# Nanobody substitutions at a loop and strand surface of UPF0125 protein CMF25_04780

A phenylalanine projects from a loop of the target, the gammaproteobacterial UPF0125 protein CMF25_04780, next to strands bearing hydrophobic and charged side chains. The binder is a nanobody directed at this surface. Every structure and binding outcome here comes from computation, with no experimental measurement.

Target sequence: MMKIEVVYALPDEQTLLSVEVPEKCSVLDGVKMSGILERYPELDGEALSVGIFSQAVRKPEDAWLNEGDRIEIYRPLIKDPKAERKKRAAAKAKEAESKAKSDD

Starting nanobody: QVQLVESGGGLVQPGGSLRLSCAASRSLEDLAAVGWYRQAPGKERESVASHLRYALPLYADSVKGRFTISRDNAKNTVYLQMNSLKPEDTAVYYCTTLLRGSFDPSWGQGTQVTVSS

Structure prediction before any mutation:
């Protein structure tokens, strides 16, 4: 077993999880074993944008983890009009209409 | 694509400090991550510091507590403050960035840091 970390950061929240994984473990399996996907429904385990030490991992299912690695989950690019519609309908109870300046 | 230009390297005595700068040709807000790597003669390039947008920085164990990565979004510049320098820190230091939605990092040309008594 080896120890790895998984991080996902939003403008007002960061989740950093530590998890023990088998000595031969893919980046994708490390993400799944951490439980982070259950916490953030916007993350799709089959289309993750991830990296290690600021270097993107193209195929997380085929890349192997090393002891002490931190898997970085990058925020999805949200250009989906449906997602915007849902946000209008559901989230305006909390008053956050301000157009968050997008990062892209 | 992002063009990166490092500066601030030089010769310094052990225990000294340097501040490296990395000027980016794009807004830092377009980047998923920024980082610093280094390569000593005859060795492979190794990680030094990483900064995900909105996350706390991550550092290699060998530099933790001595180096600090930071950003100035108004100047589109990333910094590496290096304190308590050791001869083992001697290397060419490279700035790297990852544009959101890209798999291909951008790299600067590197700046030489030499720590010698």
């Amino acid at each position: 077993m080896m120890k790895i970390e998984v991080v996902y950061a939003l403008p007002d929240e960061q989740t950093l999880l530590s998890v023990e994984v088998p000595e031969k473990c893919s980046v994708l399996d490390g993400v799944k074993m951490s439980g982070i996907l259950e916490r953030y429904p916007e993350l799709d385990g089959e289309a993750l944008s991830v990296g290690i030490f600021s270097q993107a991992v193209r195929k997380p299912e085929d890349a192997w983890l090393n002891e002490g690695d931190r898997i970085e989950i990058y925020r999805p690019l949200i250009k989906d009009p449906k997602a915007e519609r849902k946000k209008r309908a559901a989230a305006k109870a909390k008053e956050a209409e301000s157009k968050a300046k997008s990062d892209d | 694509q992002v063009q990166l230009v490092e500066s601030g390297g030089g010769l310094v005595q052990p225990g000294g400090s340097l501040r490296l700068s990395c000027a980016a040709s794009r807004s830092l807000e377009d980047l998923a991550a920024v980082g610093w790597y280094r390569q000593a003669p005859g060795k492979e390039r190794e990680s030094v510091a990483s900064h995900l947008r909105y996350a706390l920085p991550l550092y290699a164990d060998s530099v933790k507590g001595r180096f600090t990565i930071s950003r100035d979004n108004a100047k589109n510049t990333v910094y590496l403050q290096m304190n308590s320098l050791k001869p083992e820190d001697t290397a060419v230091y490279y700035c790297t960035t990852l544009l959101r939605g890209s798999f291909d990092p951008s790299w600067g040309q590197g700046t030489q840091v030499t720590v010698s008594s």

Numbering is sequential along each chain and follows no antibody scheme. All substitutions are in the binder, and target residues are labelled as such. Each variant is compared with the parent sequence, the best design up to that point.

## E29D, R53L, A55G, P105N

In the starting design, E29 makes no persistent contact, R53 lies near the like-charged target R75, A55 grazes target A9 and Q14, and P105 rests against target Q55. Predicted affinity is much higher, and this variant becomes the parent sequence.

N105 still packs on target Q55 and adds hydrogen bonds to the backbone of target S54 and A56, which proline cannot donate. L53 removes the charge apposition, while D29 and G55 make only marginal contact. New hydrogen bonds and reduced repulsion are both plausible contributors.

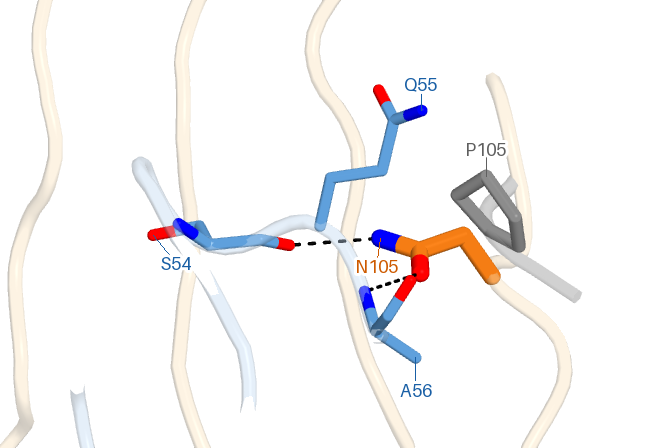
P105N beside target S54, Q55 and A56, with the old side chain gray, the new one orange and target residues blue. The close-ups each come from a single predicted structure, whose polar contacts are dashed; the description keeps to bonds found in a majority of the models.

## D29Y, P57Q, T96S, R100S

D29, P57 and T96 lightly touch target R75, R70 and S54, respectively. R100 packs on target R75 despite their like charges and hydrogen-bonds to the backbone of target P76. The variant ranks worse and is set aside.

Q57 gains a backbone hydrogen bond to target R70, but Y29 and S96 have no lasting contact and S100 only brushes target L77. The arginine's lost contacts may outweigh any relief of repulsion.

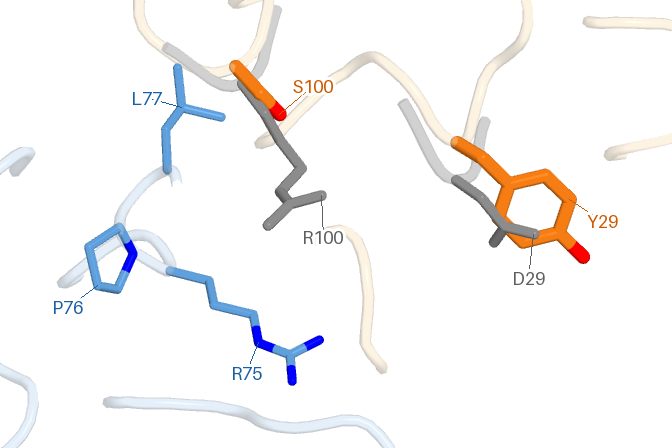
R100S and D29Y with target R75, P76 and L77.

## A33Q, L52F, T96N, D104E

A33 packs on target S54 and Y74, and L52 on target V7, E72 and Y74. T96 grazes target S54, and D104 forms a salt bridge with target R58. The combination is predicted to destabilize the complex severely and is dropped.

No reliable binding geometry emerges. All four side chains grow, so crowding is a possible cause.

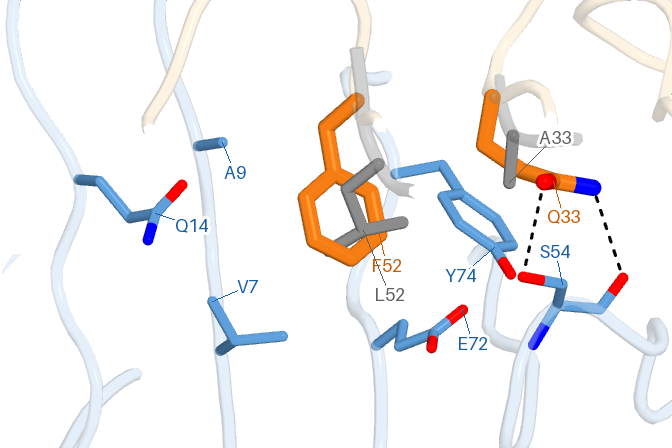
L52F and A33Q with target V7, S54, E72 and Y74.

## Y54N

Y54, in CDR2, lies against target A9, L10, P11 and R75. Its replacement is predicted to be roughly neutral, and the parent sequence stays.

N54 hydrogen-bonds to the backbone of target L10, perhaps offsetting the lost ring packing. An aromatic side chain appears dispensable here.

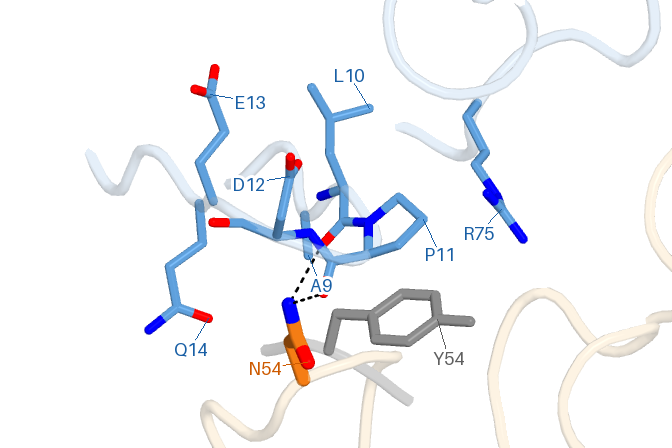
Y54N near target A9, L10, P11 and R75.

## V34S

V34, in CDR1, hydrogen-bonds to target S54 through its backbone. Serine is predicted to strengthen binding and joins the parent sequence.

The backbone bond persists, while binder L52 loses its packing on target Y74 and binder L56 its hydrogen bond to target Q14. These contacts do not explain the gain.

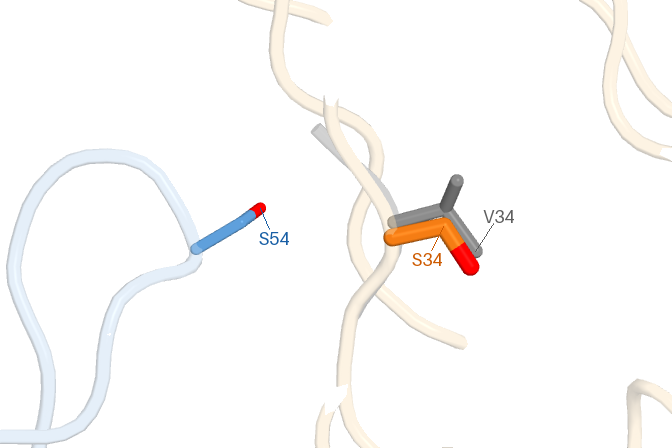
V34S beside target S54.

## L31F, A32L, S34V, F103Y

L31 has no regular target partner, A32 packs on target Y74, S34 makes the backbone bond to target S54, and F103 skims target L48, A56 and R58. Predicted affinity is lower, so none of these substitutions is kept.

Y103 packs on target R58, and the other three positions behave as before. Undoing the favorable V34S substitution could account for the decline.

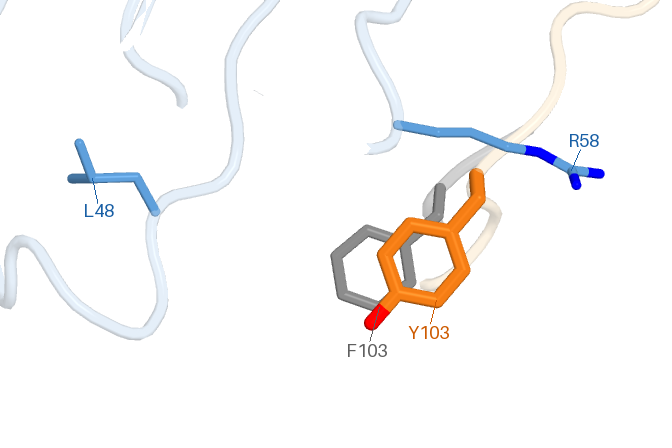
F103Y with target L48 and R58.

## A32L, L52G, Y54W, L58I

A32 packs on target Y74, L52 on target V7 and E72, and L58 on target F53 and R70. Y54 covers target A9, L10 and P11, with a backbone hydrogen bond to target Q14. The set is predicted to be strongly deleterious and is discarded.

L32 and I58 preserve their packing, but G52 only grazes target S54 and W54 only target Q14. Loss of CDR2 packing across the strands is a likely cause.

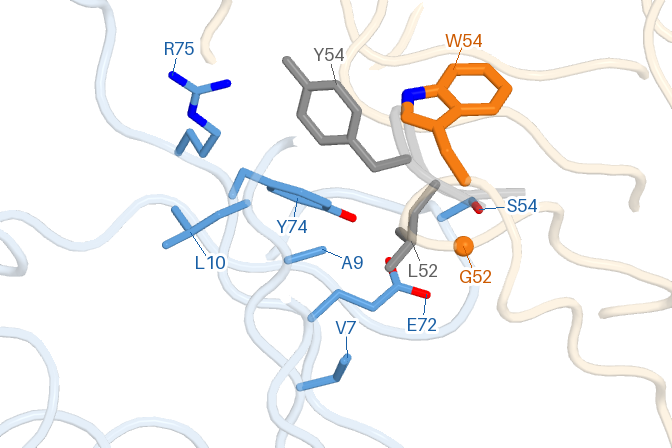
Y54W and L52G with target V7, A9, L10 and E72.

## L52Y, Y54T, F103L, N105G

L52 and Y54 cover the target surface from V7 and E72 to P11. F103 makes slight contact around target A56, and N105 bonds to the backbone of target S54 and A56. This variant ranks far worse than the parent sequence, which is retained.

Y52 packs on the strands and hydrogen-bonds to target E72, T54 bonds to the backbone of target P11, and L103 remains peripheral. However, G105 loses the asparagine's bonds, the nanobody shifts, and binder A32 and A33 leave target Y74. These losses probably outweigh the gains.

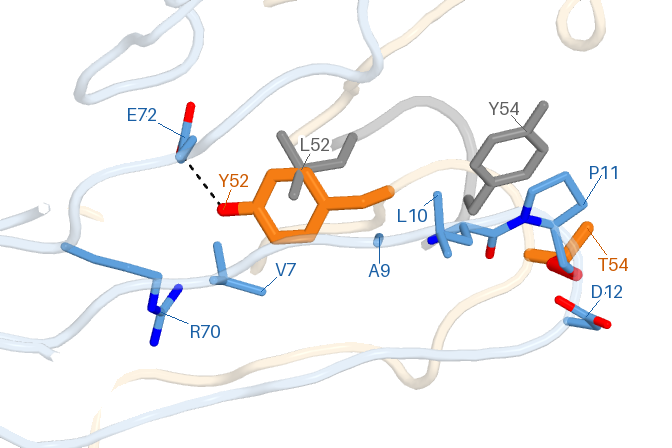
Y54T and L52Y with target V7, A9, P11 and E72.

## S34V, L58F, D104E, N105P

S34 and N105 hydrogen-bond to the target loop around S54, L58 packs on target F53 and R70, and D104 pairs with target R58. Together the substitutions are predicted to weaken binding greatly, and they are not adopted.

V34 and F58 keep the existing contacts, but E104 makes no stable salt bridge and P105 only packs on target Q55. Losing polar contacts from CDR3 may compound the return to valine.

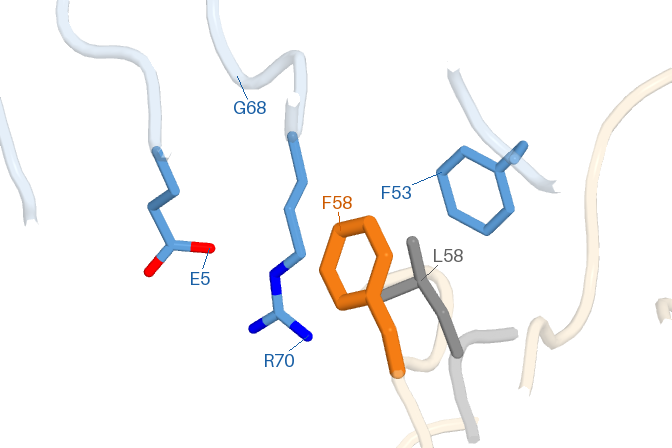
L58F against target F53 and R70.

## G55Y

G55, in CDR2, has no consistent contact with the target. With tyrosine here, predicted affinity is lower, and the parent sequence keeps glycine.

Y55 packs on target Q14 alone. That contact may be too limited to repay the cost of fitting a large ring into the loop.

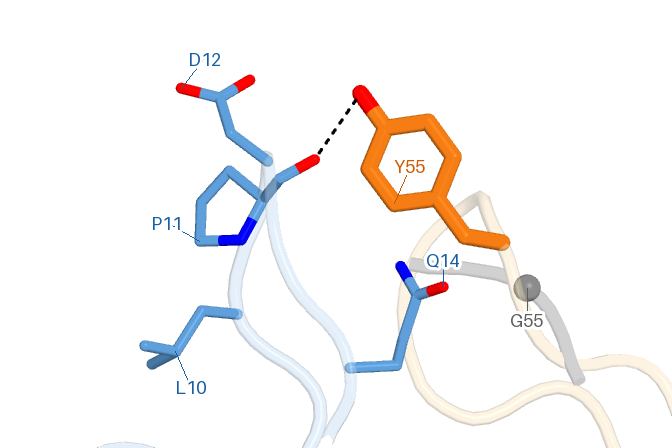
G55Y near target P11, D12 and Q14.

## L53R, G55Y, F103P, D104E

Neither L53 nor G55 contacts the target steadily, F103 touches it only lightly, and D104 is paired with target R58. The combination is predicted to stabilize the complex and becomes the parent sequence.

Y55 now packs on target V7 and A9 as well as Q14. R53 grazes target A9, P103 stays peripheral, and E104 holds the salt bridge. Binder H51 gains a backbone hydrogen bond to target S54, and L52 regains target Y74. The accompanying substitutions seem to let the tyrosine reach a hydrophobic patch that it misses when introduced alone.

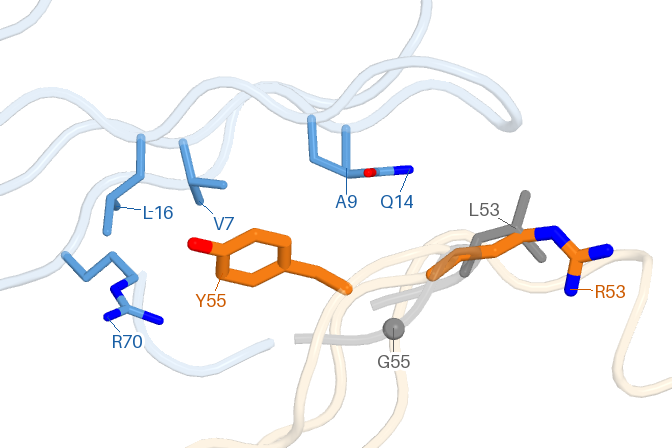
G55Y and L53R with target V7, A9, Q14 and L16.

## L52E, Y55K, L58F, L98F

L52 and Y55 share the patch around target V7, L58 packs on target F53 and R70, and L98 on target A56 and Y74. Predicted affinity is much lower, leaving the parent sequence in place.

The complex cannot be modelled with confidence. Charges probably suit the hydrophobic patch poorly, particularly a glutamate facing target E72.

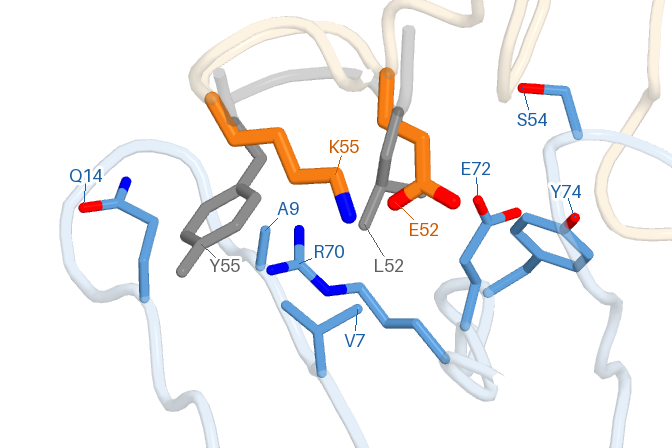
L52E and Y55K, laid onto the parent's pose, with target V7, A9, Q14 and E72.

## S34N, L52N, L98A, G101R

S34 bonds to target S54, L52 and L98 both pack on target Y74, and G101 brushes target L77. The variant ranks much worse and is not carried forward.

Its placement on the target is uncertain, so no new contacts can be assigned. Removing both leucines may strip hydrophobic support from target Y74.

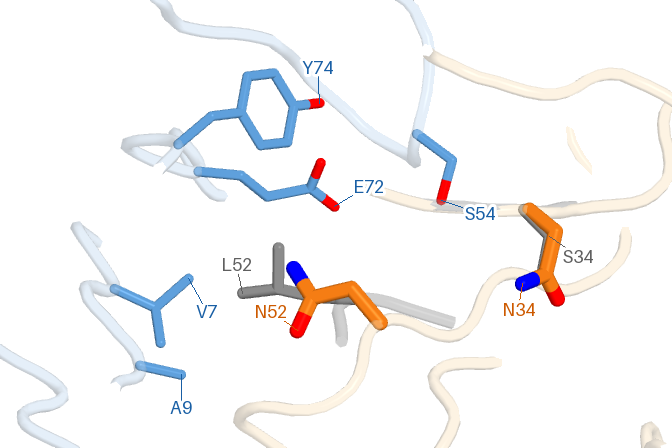
L52N and S34N, superimposed on the parent's pose, with target V7, S54, E72 and Y74.

## S34L, L52K, L58N, P103E

S34 bonds to target S54, L52 spans target V7, E72 and Y74, L58 packs on target F53 and R70, and P103 skims target A56 and R58. These substitutions are predicted to be highly deleterious and are rejected.

No dependable pose results. Although lysine could in principle pair with target E72, the loss of two packing leucines may matter more.

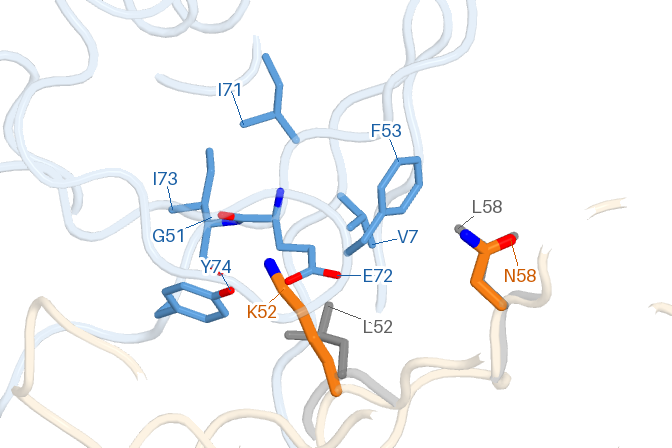
L52K and L58N, overlaid on the parent's pose, with target V7, F53, E72 and Y74.

## Y55G

Y55 packs on target V7, A9 and Q14. Restoring glycine is predicted to weaken binding, so tyrosine stays.

G55 merely grazes target Q14. Binder L52 loses target V7, H51 loses its bond to target S54, and R53 again approaches target R75. The tyrosine thus appears to support neighboring CDR2 contacts in this background, although it is unfavorable in the earlier one.

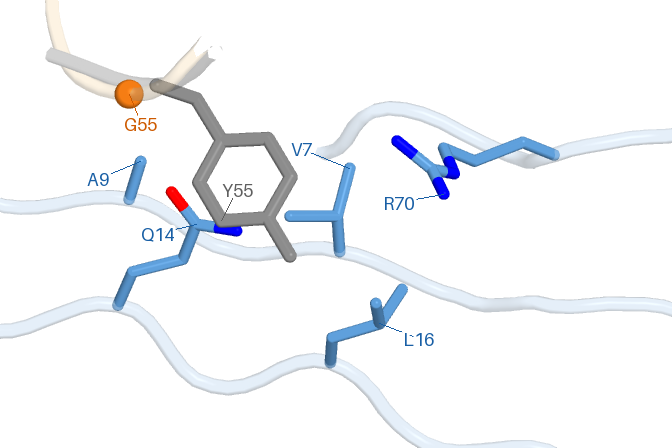
Y55G with target V7, A9 and Q14.

## A33P, S34G, Y54T, N105Y

A33, S34 and N105 all engage target S54, while Y54 covers target A9, L10 and P11. The variant is predicted to destabilize the complex markedly and is dropped.

The model gives no trustworthy arrangement. Adjacent proline and glycine could distort CDR1, and tyrosine is unlikely to reproduce the bonds of N105.

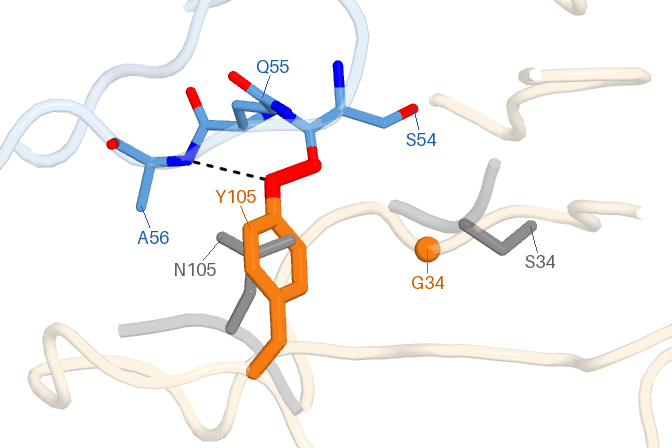
N105Y and S34G with target S54, Q55 and A56.

## A33T, S34R, L52F, N105T

A33 packs on target S54, S34 bonds to it, L52 lies across the strands, and N105 bonds to the backbone of target S54 and A56. Predicted affinity is far lower, and the parent sequence is unchanged.

T33 adds a hydrogen bond to target S54, R34 keeps the backbone bond, and F52 extends to target A9 and I73. However, T105 and binder H51 lose their bonds to target S54, and Y55 loses target A9. Bulkier residues may disturb the fit even while adding contacts.

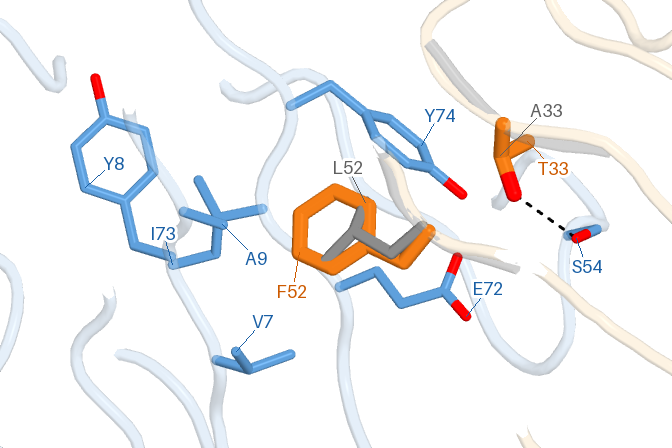
L52F and A33T with target V7, A9, S54, I73 and Y74.

## N105L

N105 packs on target Q55 and hydrogen-bonds to the backbone of target S54 and A56. Leucine is predicted to weaken binding sharply and is not retained.

This substitution alone leaves the binding mode unresolved. Leucine is similar in size but lacks the amide, which suggests that the hydrogen bonds are what matters.

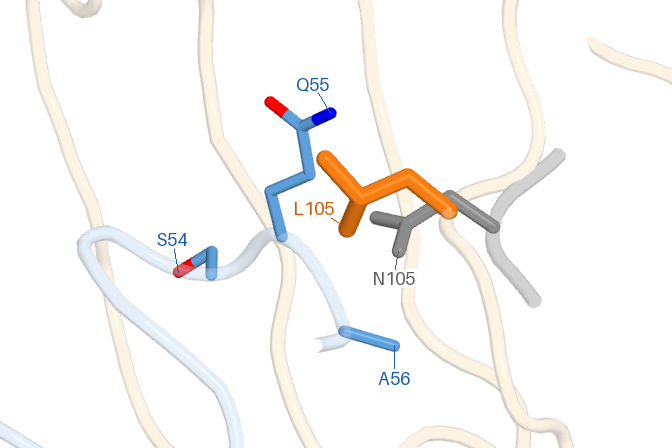
N105L, placed on the parent's pose, with target S54, Q55 and A56.

## The resulting design

The best design is the variant made with L53R, G55Y, F103P and D104E. It differs from the start by E29D, V34S, A55Y, F103P, D104E and P105N, ranks far better, and has a confidently predicted interface.

Final nanobody: QVQLVESGGGLVQPGGSLRLSCAASRSLDDLAASGWYRQAPGKERESVASHLRYYLPLYADSVKGRFTISRDNAKNTVYLQMNSLKPEDTAVYYCTTLLRGSPENSWGQGTQVTVSS

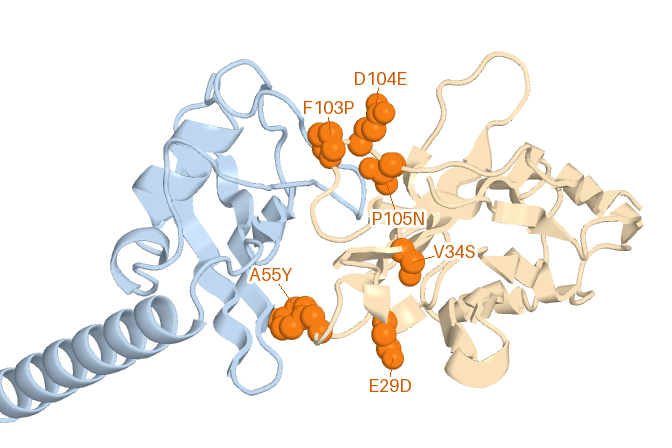
The final complex, with the target pale blue, the binder pale orange and side chains that differ from the start as orange spheres.

## What the predictions favor

At the target loop from F53 to A56, the predictions favor hydrogen-bonding partners. Asparagine at binder position 105 has the clearest support, and serine is preferred to valine at 34. Binder Y37, S50 and H51 supply further bonds, while S47, S50 and L58 surround target F53.

On the strands, they favor hydrophobic packing from binder L52 and, where it can reach target V7 and A9, Y55. Binder A32 and L98 cover target Y74, and position 54 accepts tyrosine or asparagine. At the edges, the better designs keep an acid at 104 opposite target R58 and arginine at 100 beside target P76, though neither is tested alone.

The predictions argue against leucine at 105 and against any variant that gives up that asparagine. Every variant replacing L52 also ranks far worse, whether the new residue is small, polar, charged or aromatic, although each carries other substitutions. Added contacts alone do not ensure higher predicted affinity, and the value of a large side chain can depend on the rest of the binder.